Client: Which surface does my antibody Fv cover on its target, the Crinkler effector protein N-terminal domain-containing protein from Rhizophagus irregularis?

The target sequence: MLGCFVVGKDKVFIIETDRIKTISQLRNSIKVYKKNVFKTFDANQITLWKVDIPVMKKLKINTDTNIAQNFGAVKLKEDFDTIEEYFGTNPTAKHIHVIVYLLLPDTTVSKSK

The starting heavy chain (HC) and light chain (LC): VH: EVQLLESGGGLVQPGGSLRLTCATSGFTSFNSVLSWVRQAPGKGLEWVSSYIEINERTYYADSVKGRFTISRDNSKSTLSLHMNSLRAEDSALYFCAKGSRLIYLGGALTSWGQGTLVTVSS VL: DIQMTQSPSTLSASVGDRVTITCRASQSISKYLAWYQQKPGKAPKLLIYTASNLQSGVPSRFSGSGSGTEFTLTISSLQPDDFATYYCQHSASNPYTFGQGTKVEIK

Predicted structure:
Amino acid sequence: MLGCFVVGKDKVFIIETDRIKTISQLRNSIKVYKKNVFKTFDANQITLWKVDIPVMKKLKINTDTNIAQNFGAVKLKEDFDTIEEYFGTNPTAKHIHVIVYLLLPDTTVSKSK
Amino acid sequence: EVQLLESGGGLVQPGGSLRLTCATSGFTSFNSVLSWVRQAPGKGLEWVSSYIEINERTYYADSVKGRFTISRDNSKSTLSLHMNSLRAEDSALYFCAKGSRLIYLGGALTSWGQGTLVTVSS
Amino acid sequence: DIQMTQSPSTLSASVGDRVTITCRASQSISKYLAWYQQKPGKAPKLLIYTASNLQSGVPSRFSGSGSGTEFTLTISSLQPDDFATYYCQHSASNPYTFGQGTKVEIK
């Protein structure tokens, strides 16, 4: 099980990992779980970062927090990588393991070059 | 904690050049949009230029296009505005401001520096 | 370019008054509108983002509403700290233009 936290929201949620193996599948599971928030977004607007911090530390994560510097966060870049490669087989209970960022579209925030 | 500190303002003659610098710290750089916003004495706010961290794209107001260049040096945590061919109407307090690509912030400028004054006068 | 028009340009009010400032966009900006407060000699401060969301640390007497082309900032009960100039800004497309400002003065 992986604890997930969307930056700018106030709740941690759990993704069951029994039936998923890859980071691509993890991203899709997060998208499905947050359907009301993500239903109009592309997968490329969802950016995932690995952490391993107690759930209480969510109070120190806001929209401007440098999570790489403050918590040693590592971006989950490679869709083919496995969940086990990043998190192992027994992720720590009652921790946040995944930080989720929802971004504006990559291609058209601005119409001018 | 987000921190933005501008420097490099001063008195310059028309046609002259100036380089403004903004020291940046305390935020995740990949999702940031960094902007210069100016305010002439007794006037409103005017957007000047933006730098988008994730794709390194730059944007300029028509009034400064071709004369000003925005640049980002992440290794020194600085944002710069190189200003050439300065005119009297460029006289203003220049703010460095930080926004975010986070969709629910909508590009709002969440953090501002205190500004650096540029005076263009003969 | 999308032009932003604020009204009124200047507003005289007393402590305790309900104050409403309007911002109009020349074309639809959906909800991509922010409100800023600026006091003399100070940097602007974000109050409202995405039309209606209150920035952290901003008093609850401030509220925003609107979508499309018409937006309002409301101060439910004006306080002494609220005498300032207010700006709207859109972020729907470059350039991210500001309104010309609304100065709120003591009556």

Consultant: It covers a patch of strands and loops. Numbering sequentially along each chain, HC F30 rests on target W49, Y101 and L103, while HC K98 forms a salt bridge with target D64. CDR-H3 runs along target L102 to L104, pairing backbones, and LC Y32 leans on target L104. All structures and outcomes here are computed, without experimental confirmation.

Client: I'm tempted to drop LC Y96F from the panel. Would that mean missing a better binder?

Consultant: No, it is predicted to bind about the same. This CDR-L3 position has no steady target contact with or without the hydroxyl. The starting design stays.

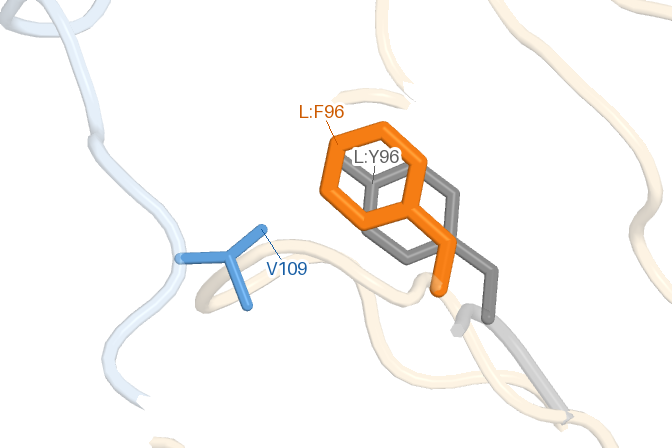
LC Y96F is shown with target V109, with the old side chain gray, the new one orange and target residues blue. The close-ups each come from a single predicted structure, whose polar contacts are dashed; some don't hold up in repeat predictions, and the text doesn't count them.

Client: Evaluate the effect of HC F30L/Y104R on affinity.

Consultant: Predicted affinity falls sharply. The replacements remove the CDR-H1 ring on target W49, Y101 and L103, and the CDR-H3 tyrosine that touches target T63 and hydrogen-bonds to the backbone of target G8. No reliable pose emerges, and either replacement could be responsible.

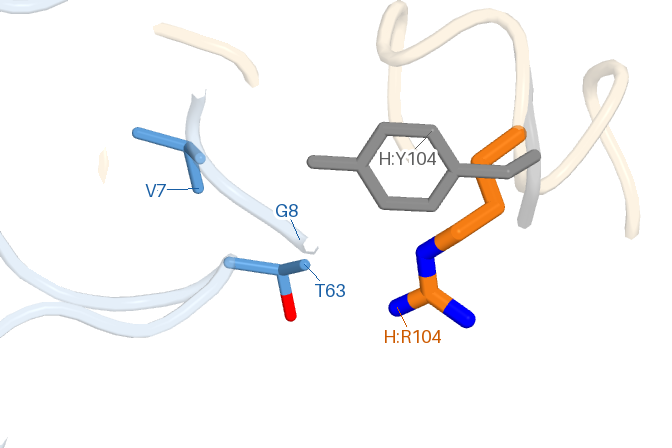
HC Y104R is shown with target V7, G8 and T63.

Client: Is the HC I52L/R101L variant a stronger binder?

Consultant: Yes, it is predicted to be stronger, and becomes the best design so far. HC L101 keeps the backbone pairing with target L104, trading arginine's other hydrogen bonds, to the backbone of target L104 and P105, for packing on target T107. HC 52, in CDR-H2, has no steady contact before or after.

The pose shifts, and HC N31 gains a hydrogen bond to the backbone of target T63. Leucine may suit this largely nonpolar stretch, but the pair shares the credit.

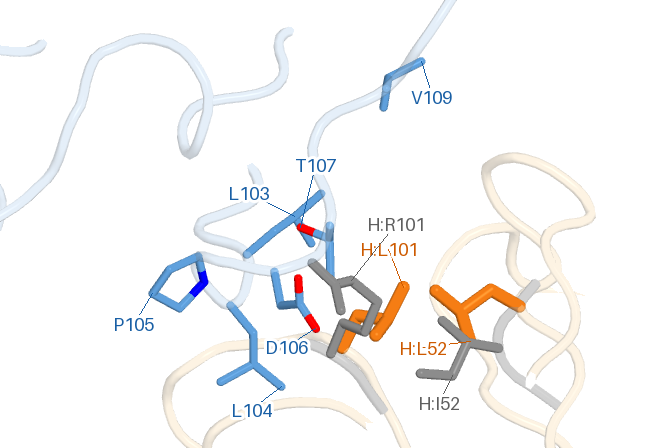
HC I52L/R101L is shown with target L103 through T107 and V109.

Client: Would leaving out HC T28I/I54S cost me a better binder?

Consultant: No, modelled binding is about the same, so neither is kept. In CDR-H1, HC I28 trades threonine's hydrogen bond to target N66 for broader packing on target W49 and T65 to I67, plus a backbone bond with target D64. HC S54 loses isoleucine's contact with target V109, and the HC N31 bond disappears as the pose moves. Gains and losses may cancel.

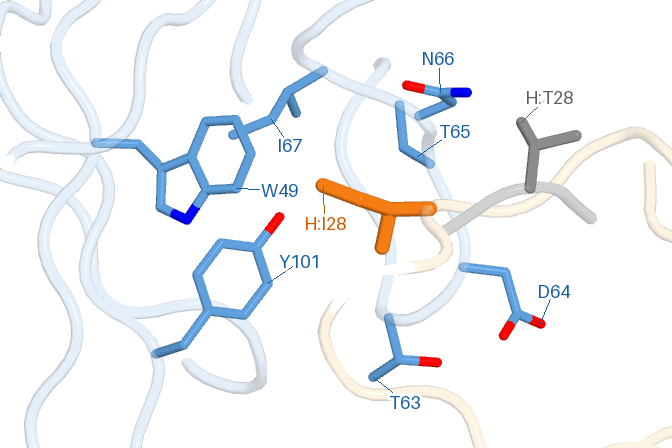
HC T28I is shown with target W49, T63 through I67 and Y101.

Client: What does HC L101Y/L105I do to affinity?

Consultant: Predicted affinity decreases, so both are set aside. HC Y101 retains the backbone pairing but lies on target L103 and L104 instead of T107. HC 105 touches target T63 as either leucine or isoleucine. The ring or isoleucine's branching near the backbone might fit poorly, though the contacts don't settle it.

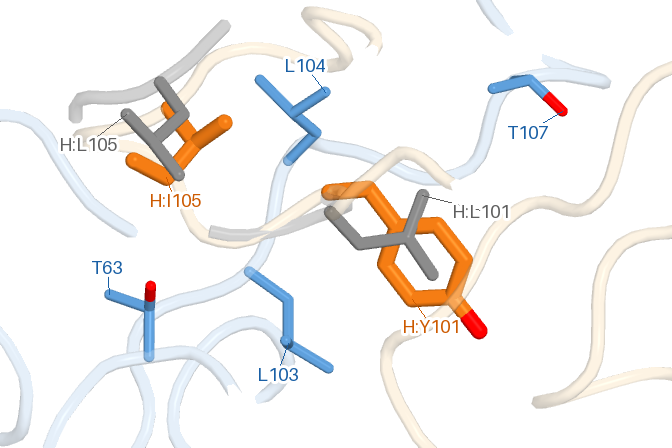
HC L101Y/L105I is shown with target T63, L103, L104 and T107.

Client: Does HC G106E bind more strongly?

Consultant: No, it is predicted to be far weaker, with no dependable pose. This CDR-H3 glycine only grazes target L104. I infer that there is little room for a side chain, or that the loop needs a backbone shape that glycine adopts easily.

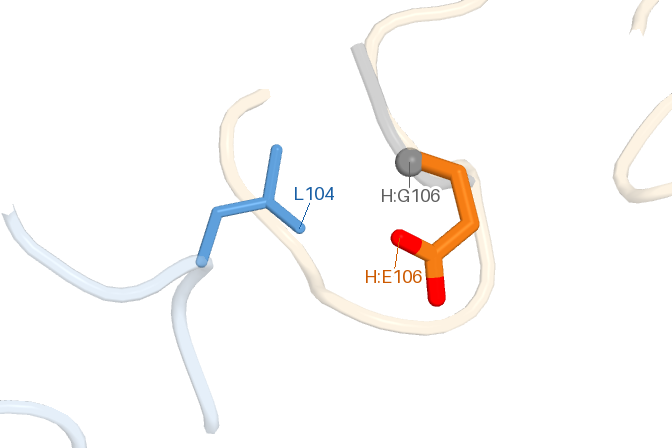
HC G106E is shown with target L104.

Client: If I skip HC R57L/L101H, do I miss a better binder?

Consultant: No, skip it; predicted binding declines steeply. In CDR-H2, HC L57 loses arginine's hydrogen bond to target S110. HC H101 keeps the backbone pairing but loses the packing on target T107, and the HC N31 bond goes too. Both designs with a ring at HC 101 fare worse, although each carries a second replacement.

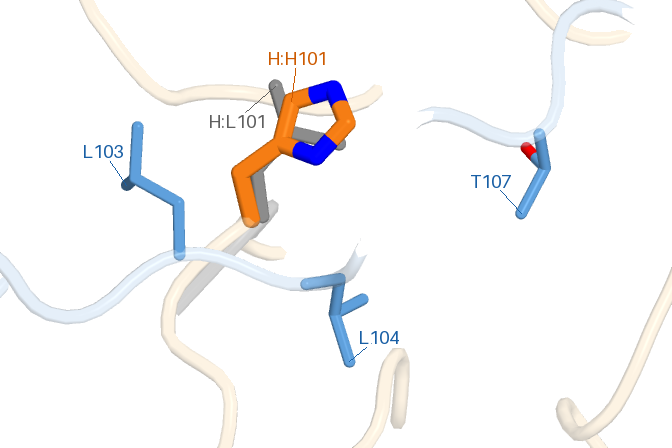
HC L101H is shown with target L103, L104 and T107.

Client: Evaluate the effect of HC L102V on affinity.

Consultant: There is no discernible effect on predicted affinity, and leucine stays. Both side chains sit against target T63 and Y101, so a shorter aliphatic group seems sufficient at this CDR-H3 position.

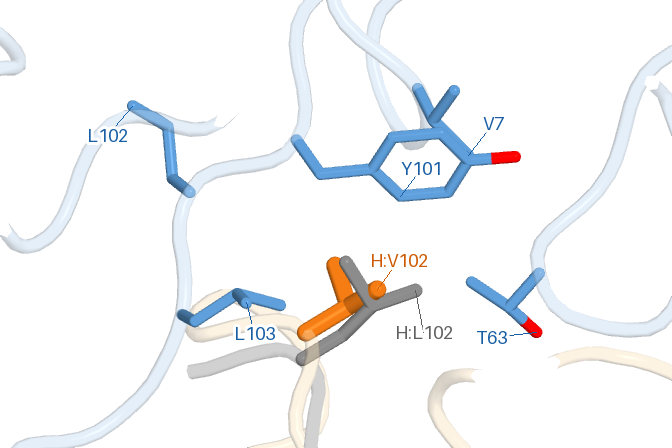
HC L102V is shown with target V7, T63 and Y101 through L103.

Client: Is HC Y104F/L105F a stronger binder?

Consultant: No, it is expected to bind about as well, and is not carried forward. HC Y104 now lies against target K9, and phenylalanine extends that contact to target V6, V37 and L102. HC F105 touches target T63 as leucine does. The extra nonpolar contact brings no evident benefit.

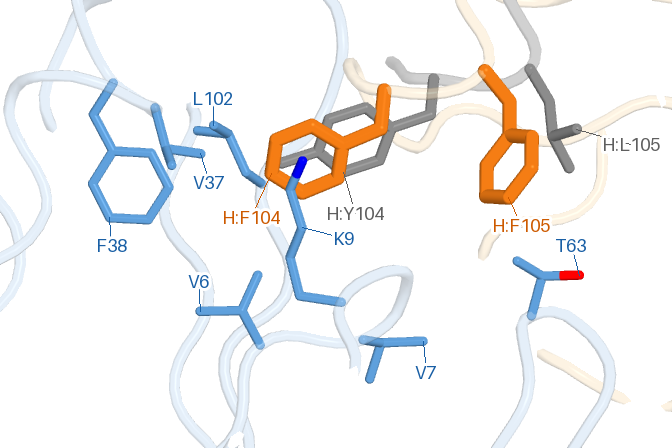
HC Y104F/L105F is shown with target V6, V7, K9, V37, F38, T63 and L102.

Client: I'm tempted to drop HC F30Y/I54V. Would I miss a better binder?

Consultant: Yes, keep it; it is predicted to bind better and becomes the best design so far. HC Y30 preserves the ring's packing on target W49 and Y101, reaches target T47 and K75, and hydrogen-bonds to that lysine. HC V54 sits on target L103, whereas isoleucine touches target V109, and HC L52 now meets target T107.

Tyrosine plausibly suits an aromatic patch with a polar rim, but neither replacement is isolated.

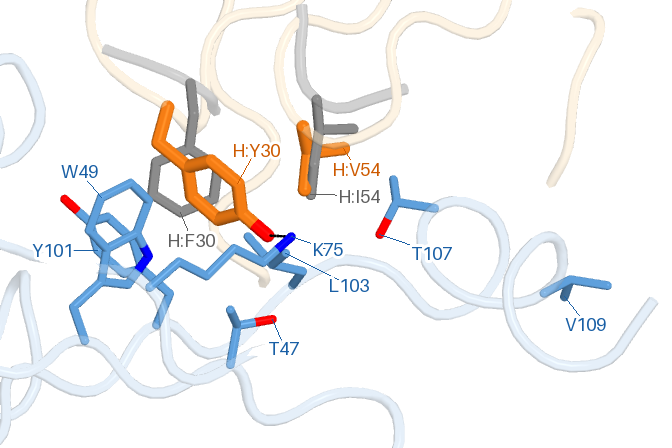
HC F30Y/I54V is shown with target T47, W49, K75, Y101, L103, T107 and V109.

Client: How does HC Y30G/LC N94G affect affinity?

Consultant: Computed affinity decreases, so neither is adopted. HC G30 gives up all of tyrosine's contacts with target T47, W49, K75 and Y101. In CDR-L3, LC G94 keeps a backbone hydrogen bond to target D106 but loses the one from asparagine's side chain. New contacts elsewhere apparently don't compensate. I suspect the missing ring, though both may contribute.

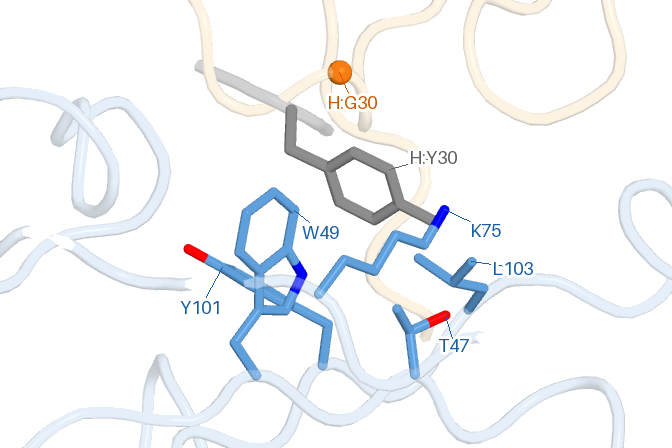
HC Y30G is shown with target T47, W49, K75, Y101 and L103.

Client: Is the HC Y104W variant stronger?

Consultant: No, its predicted binding is about equal, and tyrosine stays. Tryptophan adds target V6 and G8 to the existing contacts with target K9 and L102. As with phenylalanine, covering more surface here doesn't seem to pay.

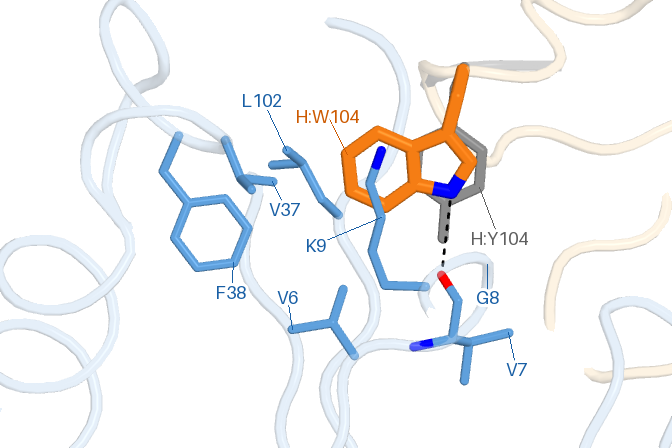
HC Y104W is shown with target V6 through K9, V37, F38 and L102.

Client: Would dropping HC G106F/LC S93Y mean missing a better binder?

Consultant: No, drop it; predicted binding declines greatly, and no convincing pose remains. The original small residues only brush the target, HC G106 at L104 and LC S93 at D106. Either ring could crowd the interface, but the glutamate result already suggests that HC 106 needs glycine.

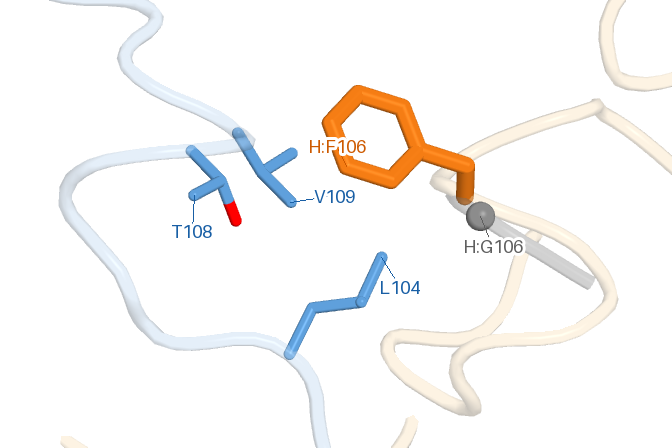
HC G106F is shown with target L104, T108 and V109.

Client: Evaluate the effect of HC Y104D on affinity.

Consultant: Predicted affinity increases, making this the best design so far. Aspartate gives up tyrosine's packing on target K9 and L102 and forms a salt bridge with the lysine. As the only replacement, it earns the credit.

Complementing the charge appears more useful than covering it. That fits the level results with phenylalanine and tryptophan, and the poor result with positively charged arginine, although that design also changes HC 30.

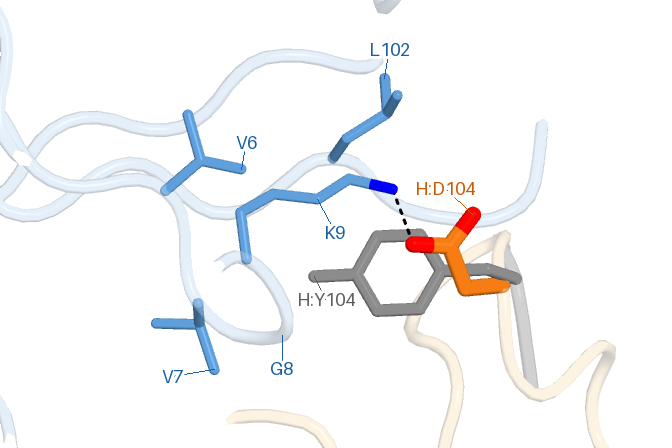
HC Y104D is shown with target V6 through K9 and L102.

Client: Is HC V54P a stronger binder?

Consultant: No, it is predicted to be weaker, so valine stays. Proline still touches target L103, but CDR-H1 contacts rearrange. HC T28 loses its backbone bond to target N66, HC S29 leaves target D64, and HC Y30 leaves target T47 while gaining a bond to N66. Proline's rigid backbone may reshape CDR-H2 and disturb the neighboring loop.

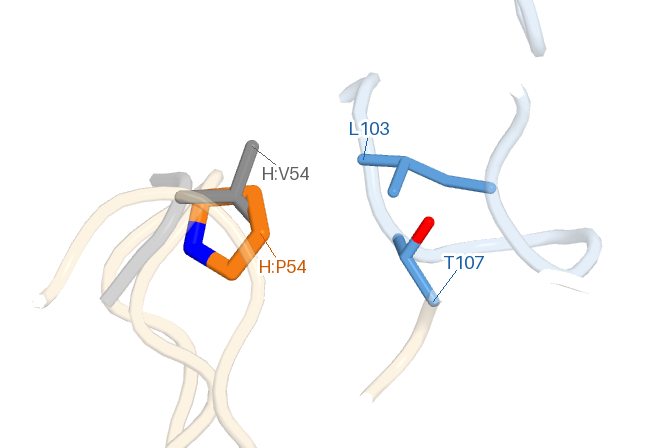
HC V54P is shown with target L103 and T107.

Client: Which design comes out best overall?

Consultant: The one carrying HC F30Y/I52L/I54V/R101L/Y104D, with LC unchanged. It is predicted to bind far better than the start, with moderate confidence in the modelled interface.

Its sequence: VH: EVQLLESGGGLVQPGGSLRLTCATSGFTSYNSVLSWVRQAPGKGLEWVSSYLEVNERTYYADSVKGRFTISRDNSKSTLSLHMNSLRAEDSALYFCAKGSLLIDLGGALTSWGQGTLVTVSS VL: DIQMTQSPSTLSASVGDRVTITCRASQSISKYLAWYQQKPGKAPKLLIYTASNLQSGVPSRFSGSGSGTEFTLTISSLQPDDFATYYCQHSASNPYTFGQGTKVEIK

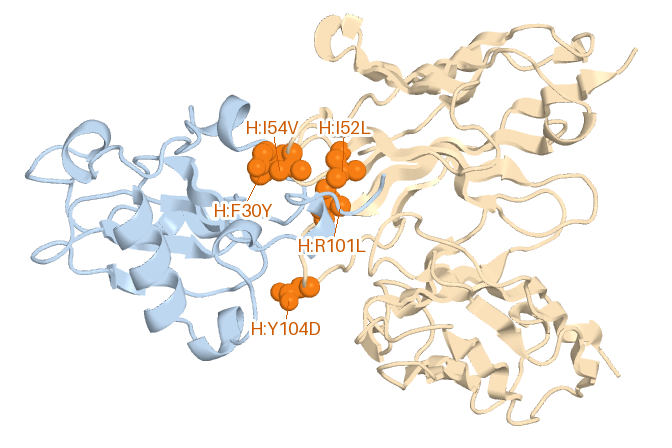
The whole final complex shows the target in pale blue and the binder in pale orange, with side chains that differ from the start as orange spheres.

Client: What does this target want from a binder?

Consultant: The predictions favor a nonpolar CDR-H3 that pairs with the target's backbone, flanked by matched charges. HC L101 and I103 pair with target L104 and L102, and HC I103 also packs on target F41. HC 102 takes leucine or valine, HC L105 covers target T63, and LC Y32 covers target L104. The acidic HC D104 meets target K9, while the basic HC K98 meets target D64.

They also favor tyrosine at HC 30, with its ring on target W49 and Y101 and its hydroxyl toward target K75. Valine at HC 54 covers target L103, and HC T28 and N31 hydrogen-bond to the target loop spanning T63 to N66.

The predictions argue against replacing HC G106 or putting proline at HC 54. On weaker evidence from paired replacements, they also disfavor losing the ring at HC 30, adding one at HC 101, removing HC R57, or placing a positive charge at HC 104.